The starting design was a nanobody, a single-domain antibody, docked against KhpA, an RNA-binding protein from an unclassified member of the Armatimonadota. Structures and outcomes alike were computed; nothing here was measured in a laboratory. Residues in both proteins are counted straight along the chains shown, not by an antibody numbering scheme.

Target, KhpA: MSLNPLVETLFRLAAQDEDAVSVSDKNDRGTMVYTVNVAPGDVGRVIGKDGRVVQCIRNVVSAVGAKGGSRTVVKVAARD
Starting nanobody: EVQLVESGGGLVQAGGSLRLSCVASGIDDDLVYYAWYRQPPGNERDWVATIYNGSTEYADSVKGRFTVSRDNAKNTLYLQMNSLEPEDTATYYCWDFLDDIWGQGTLVTVSS

Modelled complex:
Amino acid sequence: MSLNPLVETLFRLAAQDEDAVSVSDKNDRGTMVYTVNVAPGDVGRVIGKDGRVVQCIRNVVSAVGAKGGSRTVVKVAARD
Amino acid sequence: EVQLVESGGGLVQAGGSLRLSCVASGIDDDLVYYAWYRQPPGNERDWVATIYNGSTEYADSVKGRFTVSRDNAKNTLYLQMNSLEPEDTATYYCWDFLDDIWGQGTLVTVSS
Repeated sequence: MSLNPLVETLFRLAAQDEDAVSVSDKNDRGTMVYTVNVAPGDVGRVIGKDGRVVQCIRNVVSAVGAKGGSRTVVKVAARD
Repeated sequence: EVQLVESGGGLVQAGGSLRLSCVASGIDDDLVYYAWYRQPPGNERDWVATIYNGSTEYADSVKGRFTVSRDNAKNTLYLQMNSLEPEDTATYYCWDFLDDIWGQGTLVTVSS
């Protein structure tokens, strides 16, 4: 089951430019991989100081995924 | 695919110094969103230091003793550890924030 809406919501809440947030997903050998794009100016914001923001998001997504029996990976696509 | 390999760990006397390396492969941009963590024996991983879009930050317990740097030509992150204490004993990991990839770790043992 895809957690794309959850991932998108969490990143939209963390980003300043919510409309630039997009999430794609794929199943890679039983692991659900979510790739998140954000506005370039939001990359630092969604990662947060010490990676604290992105790690919290990953922990939530992982807990929900584990409840449904899925491994999850959340990646942030950075643009220069 | 991004892979991270840490090295430079070993046994060192208290007060000594070590320099750890984290070699990144499979990346096509600068090393700008990385961190060092450590896992003391029998404990959870603790944050040590971060490179974050040109800035560096440190945990209070290592501030002034540890320095993070990078060599983008070699795709390598460094952790210079000075004035080591037995409490710094841990397996040290580097972490890629963007790809959520961890290295295998390098063990640092600081003896009194």

The nanobody sat across two target helices, the glycine-rich loop between them (Gly48 to Gly51) and a nearby strand. From CDR1, the binder's Tyr33 lay against Val43 and Ile47 of the target. From CDR2, Tyr52 covered Gly44, Ile47 and Gly48 and hydrogen-bonded to the backbone of Gly44, while Glu57 formed a salt bridge with Lys49. Framework Trp47 rested on Asp50. CDR3 supplied the rest: Trp95 against Gln55, Phe97 against Ile47 and Gly51, Leu98 against Val76 and Ala78, and Asp100 in a salt bridge with Arg58. The backbones of Phe97 and Leu98 also hydrogen-bonded to Arg58, and that of Leu98 to the backbone of Val76. This design was the first reference, the running best against which each variant was compared.

The first variant carried E57Q in CDR2. Glu57 of the binder held the target's Lys49 through contact and a salt bridge, although its negative charge also lay close to the target's Asp50. The replacement was predicted to weaken binding, so the reference stayed as it was. Gln57 could not be placed with confidence. The likely reason is charge: glutamine is neutral and cannot form a salt bridge with Lys49.

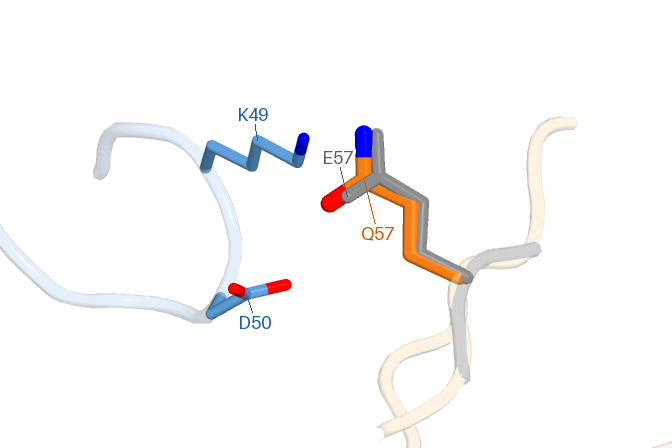
E57Q laid onto the earlier design's pose, near Lys49 and Asp50 of the target, with the old side chain in gray, the new one in orange and the target's residues in blue. Only one of the repeated predictions is pictured each time, with dashes for its possible hydrogen bonds; some don't hold up in repeat predictions, and the text doesn't count them.

The next variant paired E57K with D99N. It reversed the charge of the residue paired with the target's Lys49 and, in CDR3, made neutral an aspartate that only grazed the target's Lys75. Set against the reference, the pair was predicted to be worse, and it was dropped. Neither new side chain had a dependable position. A lysine at 57 would probably repel Lys49, but D99N also removed a negative charge near Lys75, and the two effects cannot be separated here.

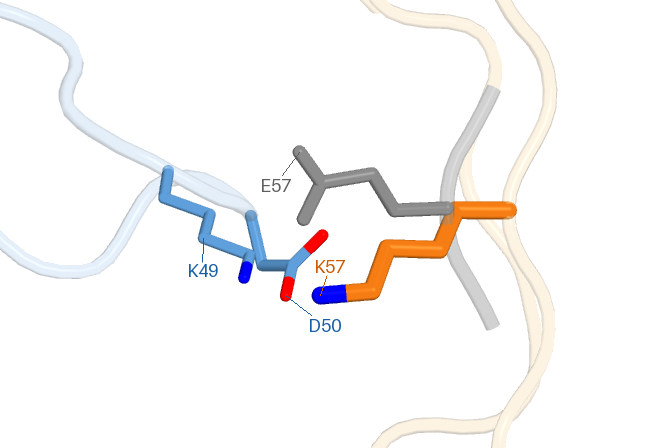
E57K near Lys49 and Asp50 of the target.

E57K returned with a different partner, N53S. Asn53, also in CDR2, had no steady contact with the target, whereas Glu57 still held Lys49 in the reference. Probably, by the prediction, the two replacements left the binder holding the target less tightly, and the reference was kept. The positions of Ser53 and Lys57 both remained uncertain. Like charges at Lys57 and the target's Lys49 would again fit the result, though any share due to N53S is unknown.

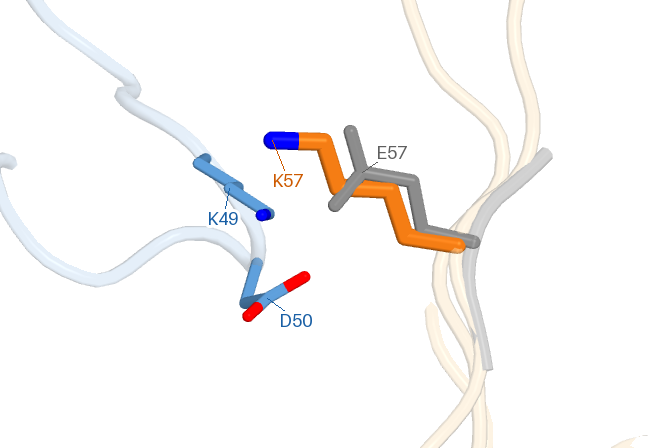
E57K laid onto the earlier design's pose, near Lys49 and Asp50 of the target.

L98I then tested a subtle change in CDR3. Leu98 of the binder lay against the target's Val76 and Ala78, and its backbone hydrogen-bonded to Arg58 and to the backbone of Val76. Introducing isoleucine left the binder's predicted affinity for the target about the same, and the reference was not replaced. Both backbone hydrogen bonds survived. The side chain now met Ile47 instead of Val76 and Ala78, and Tyr33 added a contact with Gly44. Leucine and isoleucine are similar in size and equally nonpolar, which probably explains the small effect.

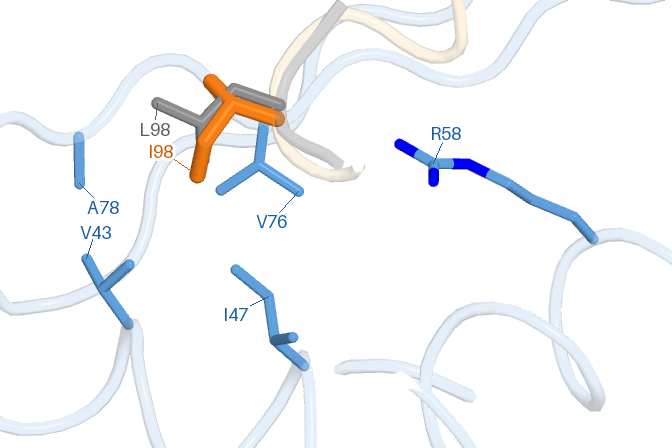
L98I near Val43, Ile47, Arg58, Val76 and Ala78 of the target.

Two neighboring CDR3 aspartates changed together in the variant with D99S and D100Y. Asp99 made only a slight contact with the target's Lys75, but Asp100 lay against Arg58 and formed a salt bridge with it. For this variant, binding to the target probably deteriorated, according to the prediction, and the reference stood. Ser99 and Tyr100 had no reliable placement. Tyrosine carries no negative charge to pair with Arg58, a plausible cause, but D99S may have contributed too.

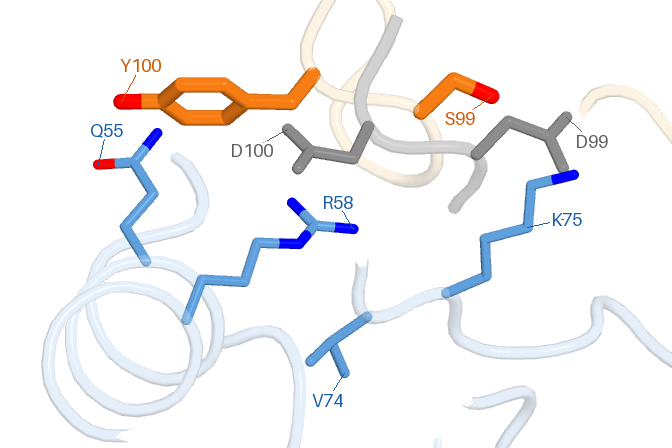
D99S and D100Y near Gln55, Arg58, Val74 and Lys75 of the target.

The following variant joined Y33H in CDR1 to D99S in CDR3. Tyr33 covered the target's Val43 and Ile47 with its aromatic ring, while Asp99 lightly met Lys75. The predicted effect on the binder's hold on the target was a looser one, and neither replacement was carried forward. The model gave no trustworthy position for His33 or Ser99. Histidine is smaller and more polar than tyrosine, so it probably suited the nonpolar Val43 and Ile47 less well. The part played by D99S remains open.

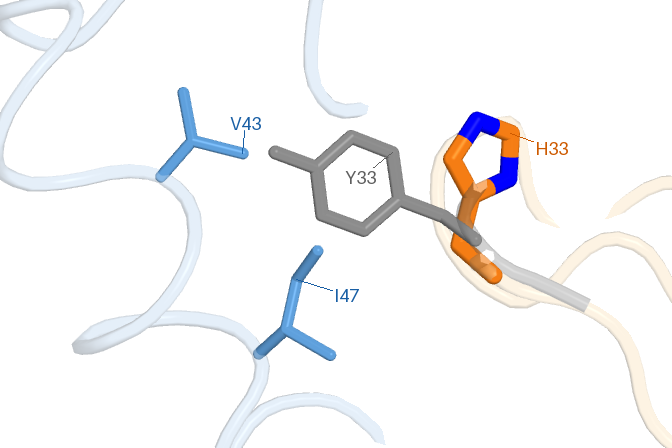
Y33H near Val43 and Ile47 of the target.

L98E and D100Q came next, again in CDR3. Leu98 offered a nonpolar side chain to the target's Val76 and Ala78, and Asp100 was bound to Arg58 by a salt bridge. Together the replacements were predicted to weaken binding, and the reference was retained. Neither Glu98 nor Gln100 settled into a clear position. L98E placed a charge where the target offered nonpolar side chains, and D100Q removed the charge that had paired with Arg58. Either could have done harm, and the variant does not show which mattered more.

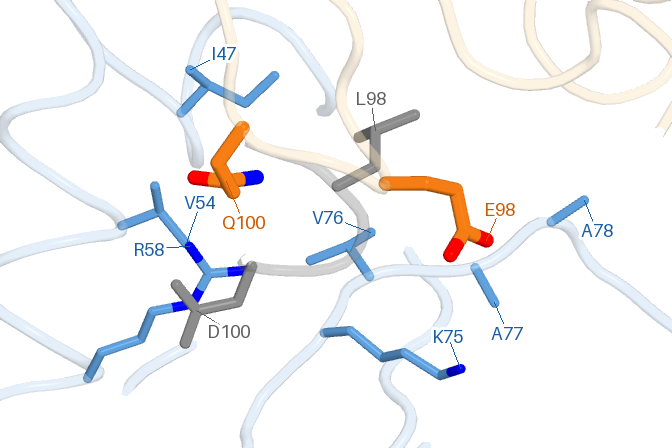
L98E and D100Q near Ile47, Val54, Arg58, Lys75, Val76, Ala77 and Ala78 of the target.

In CDR1, D29K was combined with Y33T. Asp29 had only a faint contact with the target's Asp80, whereas Tyr33 lay against Val43 and Ile47. Compared with the reference, the variant was predicted to be worse, so it was set aside. Both new residues were poorly defined. Threonine is much smaller than tyrosine and has no aromatic ring to cover Val43 and Ile47, which is a likely cause, though the pairing leaves the effect of D29K unsettled.

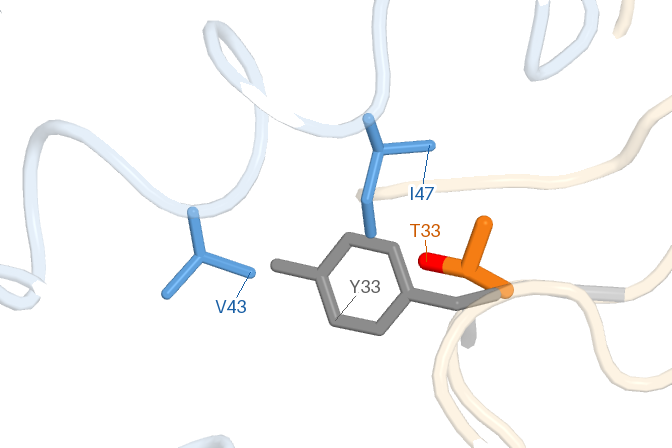
Y33T laid onto the earlier design's pose, near Val43 and Ile47 of the target.

F97E changed a single residue at the center of CDR3. The ring of Phe97 rested on the target's Ile47 and Gly51, and its backbone hydrogen-bonded to Arg58. Probably, the prediction indicated, this replacement left the binder gripping the target less tightly, and the reference was unchanged. Glu97 had no well-supported position. The likely problem is a charged side chain set against nonpolar Ile47.

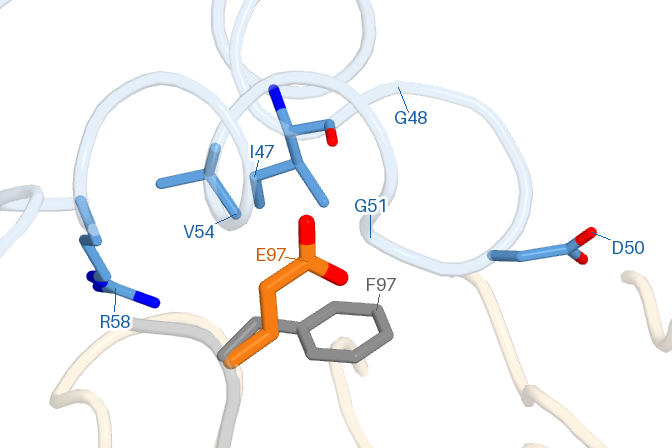
F97E laid onto the earlier design's pose, near Ile47, Gly48, Asp50, Gly51, Val54 and Arg58 of the target.

L98I reappeared, now beside D99L. In the reference, Leu98 still met Val76 and Ala78 of the target, and Asp99 still grazed Lys75. Introducing the pair into the binder decreased its predicted affinity for the target, and the reference remained in place. Ile98 and Leu99 both lacked a dependable pose. Since L98I alone had made little difference, suspicion falls on D99L, which replaced a negative charge near Lys75 with a nonpolar side chain, or on the combination.

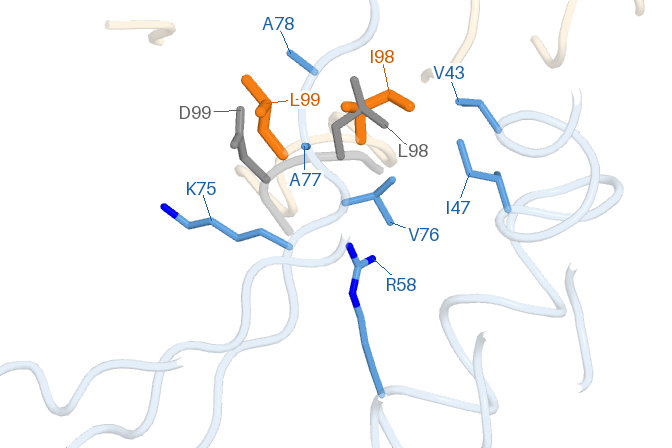
L98I and D99L near Val43, Ile47, Arg58, Lys75, Val76, Ala77 and Ala78 of the target.

F97A went back to position 97 with a much smaller side chain. The Phe97 it replaced touched the target's Ile47 and Gly51, with its backbone hydrogen-bonded to Arg58. For this variant, binding to the target probably improved, and by a large predicted margin. F97A was carried forward, and the variant became the new reference. Ala97 kept the contact with Ile47 and the backbone hydrogen bond, but not the contact with Gly51. Around it, the side chain of Tyr33 gained a hydrogen bond to the backbone of Gly48 and lost its contact with Val43. Tyr37 gained a hydrogen bond to Gln55, and Tyr52 exchanged Gly48 for Val43. Removing bulk may have let these tyrosines settle better.

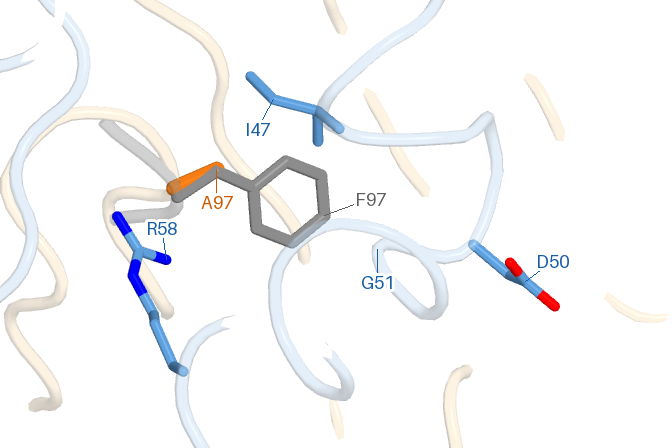
F97A near Ile47, Asp50, Gly51 and Arg58 of the target.

Starting from that reference, Y33V was paired with D100Y. Tyr33 now lay against the target's Ile47 and hydrogen-bonded to the backbone of Gly48, while Asp100 kept its salt bridge with Arg58. The predicted effect on the binder's hold on the target was much looser, and the F97A design remained the reference. Neither Val33 nor Tyr100 could be located with confidence. Valine lacks the hydroxyl needed for the side-chain hydrogen bond, and tyrosine lacks the charge needed for the salt bridge. Both losses may have counted.

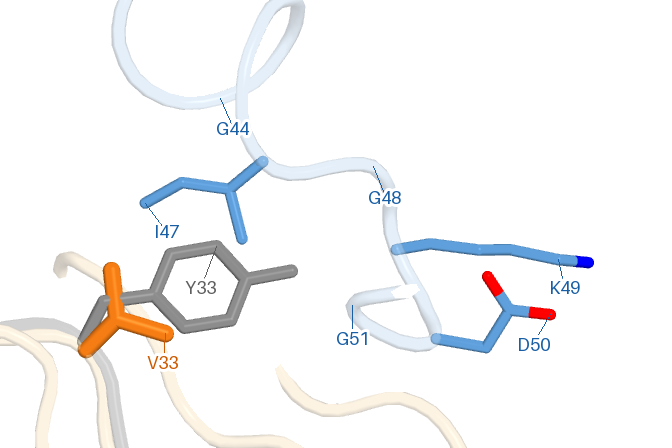
Y33V laid onto the earlier design's pose, near Gly44, Ile47, Gly48, Lys49, Asp50 and Gly51 of the target.

D29K was then tried with Y52I. Asp29 made a marginal contact with the target's Arg79, and Tyr52 lay against Val43 and Gly44. Together the replacements were predicted to improve binding, and both were carried into a new reference alongside F97A. The contacts do not explain why. Lys29 had no steady partner on the target, and Ile52 only lightly met Gly44, Ile47 and Gly48. Tyr33 regained Val43 but lost its hydrogen bond to Gly48. Isoleucine does suit a partly nonpolar surface, but neither replacement can be given the credit alone.

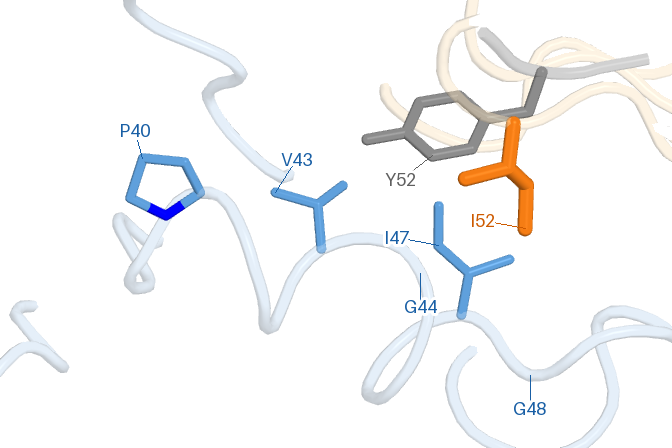
Y52I near Pro40, Val43, Gly44, Ile47 and Gly48 of the target.

A97L and D99E were introduced together in CDR3. Ala97 touched the target's Ile47 and hydrogen-bonded through its backbone to Arg58; Asp99 now formed a salt bridge with Lys75. Against the reference, the pair was predicted to be far worse, and it was discarded. Yet Leu97 and Glu99 kept all of those interactions. The losses lay nearby: Thr50 gave up a hydrogen bond to the backbone of Lys49, and Trp95 lost contact with Gly51 and Val54. The larger leucine may have disturbed its neighbors, though D99E cannot be excluded.

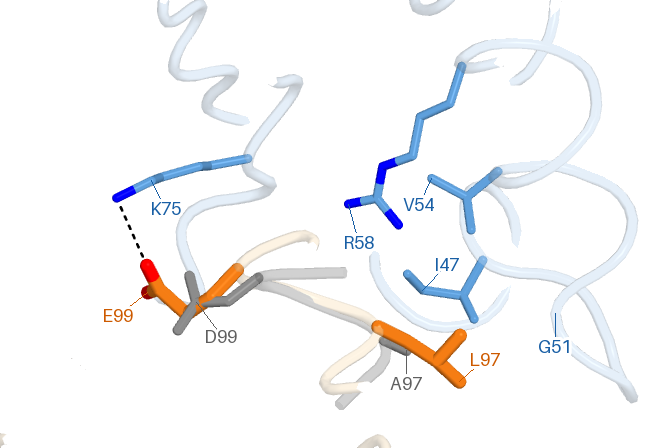
A97L and D99E near Ile47, Gly51, Val54, Arg58 and Lys75 of the target.

Y33W kept an aromatic residue in CDR1 but made it larger. Tyr33 of the reference lay against the target's Val43 and Ile47. Probably, on the computed evidence, the replacement left the binder holding the target less tightly, and the reference held its place. Trp33 touched Val43 and Ile47 and added Gly44, so the contacts alone do not account for the loss. Tryptophan's extra bulk may have fitted less comfortably.

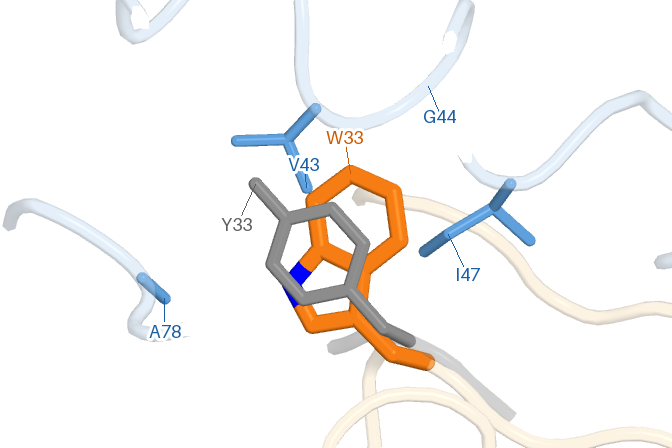
Y33W near Val43, Gly44, Ile47 and Ala78 of the target.

The next variant combined I52L with D100E, two conservative replacements. Ile52 made light contact with Gly44, Ile47 and Gly48 of the target, and Asp100 formed its salt bridge with Arg58. Introducing both decreased the binder's predicted affinity for the target, and neither was kept. Leu52 rested more firmly on Ile47, and Glu100 preserved both the contact and the salt bridge with Arg58. The listed contacts therefore offer no explanation, and the pair cannot be untangled.

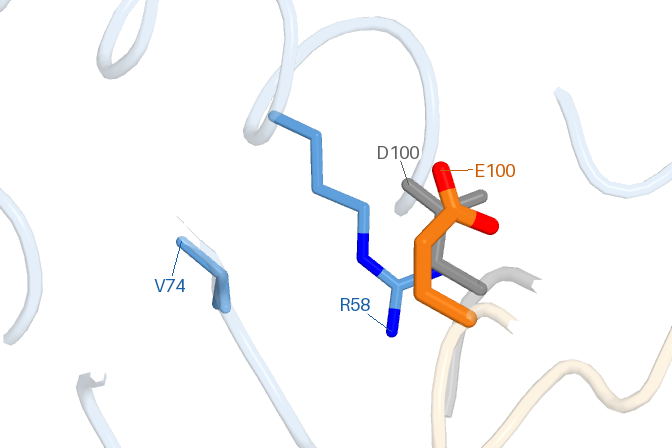
D100E near Arg58 and Val74 of the target.

D28T in CDR1 was joined to N53R in CDR2. Neither Asp28 nor Asn53 had a steady contact with the target. For this variant, binding to the target probably improved, and both replacements were carried forward into the reference. Thr28 still had no steady contact, and Arg53 only skimmed Pro40. Such slight changes leave the gain largely unexplained, and the variant does not show which replacement produced it.

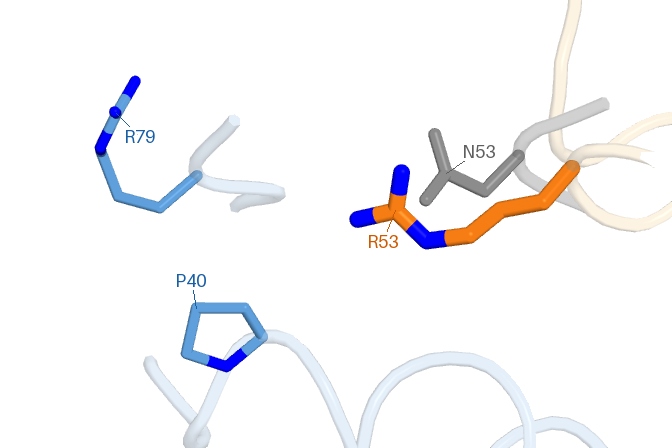
N53R near Pro40 and Arg79 of the target.

This last reference was the best design overall, predicted to bind far more strongly than the starting nanobody. It carried D28T, D29K, Y52I, N53R and F97A.

Final nanobody: EVQLVESGGGLVQAGGSLRLSCVASGITKDLVYYAWYRQPPGNERDWVATIIRGSTEYADSVKGRFTVSRDNAKNTLYLQMNSLEPEDTATYYCWDALDDIWGQGTLVTVSS

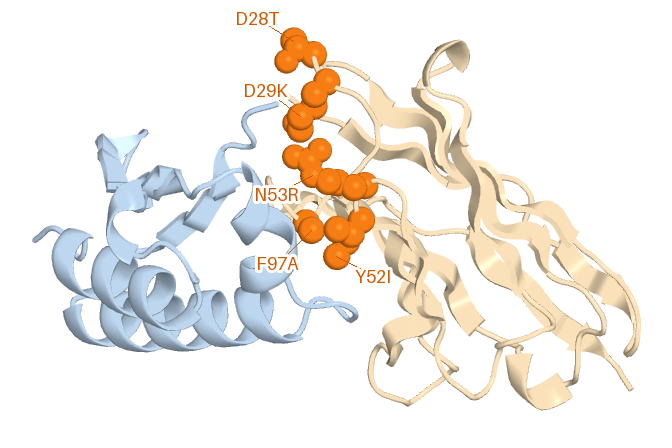
The whole final complex, with the target in pale blue, the binder in pale orange and the side chains that differ from the start shown as orange spheres.

Taken together, the predictions favored a binder that matched a nonpolar patch and several charged points on KhpA. At position 33, tyrosine was preferred against Val43 and Ile47. Tryptophan alone was predicted to be worse, and histidine, threonine and valine appeared only in weaker pairs. At position 97, beside Ile47, a small alanine was strongly favored over phenylalanine. Glutamate there was unfavorable, and leucine belonged to a much weaker pair. Position 98 accepted leucine or isoleucine near Val76, while glutamate appeared in a weaker pair.

The charged points called for acidic side chains. Glutamate at 57 suited Lys49 better than neutral glutamine, and both variants with lysine there were weaker. Aspartate at 100 faced Arg58; tyrosine, glutamine and even glutamate came only in weaker pairs, so their separate effects remain uncertain. Keeping aspartate at 99 near Lys75 was also the cautious choice, because every change there belonged to a weaker pair.

At the edge, the predictions favored lysine at 29 with isoleucine at 52, and threonine at 28 with arginine at 53, but only as pairs. Trp47, Thr50 and Trp95 also met the target in the final model, around Lys49 to Gln55, but were never varied, so their preferences remain untested. The main things to avoid were losing or reversing the charge opposite Lys49, placing a charge against Ile47, and restoring bulk at position 97.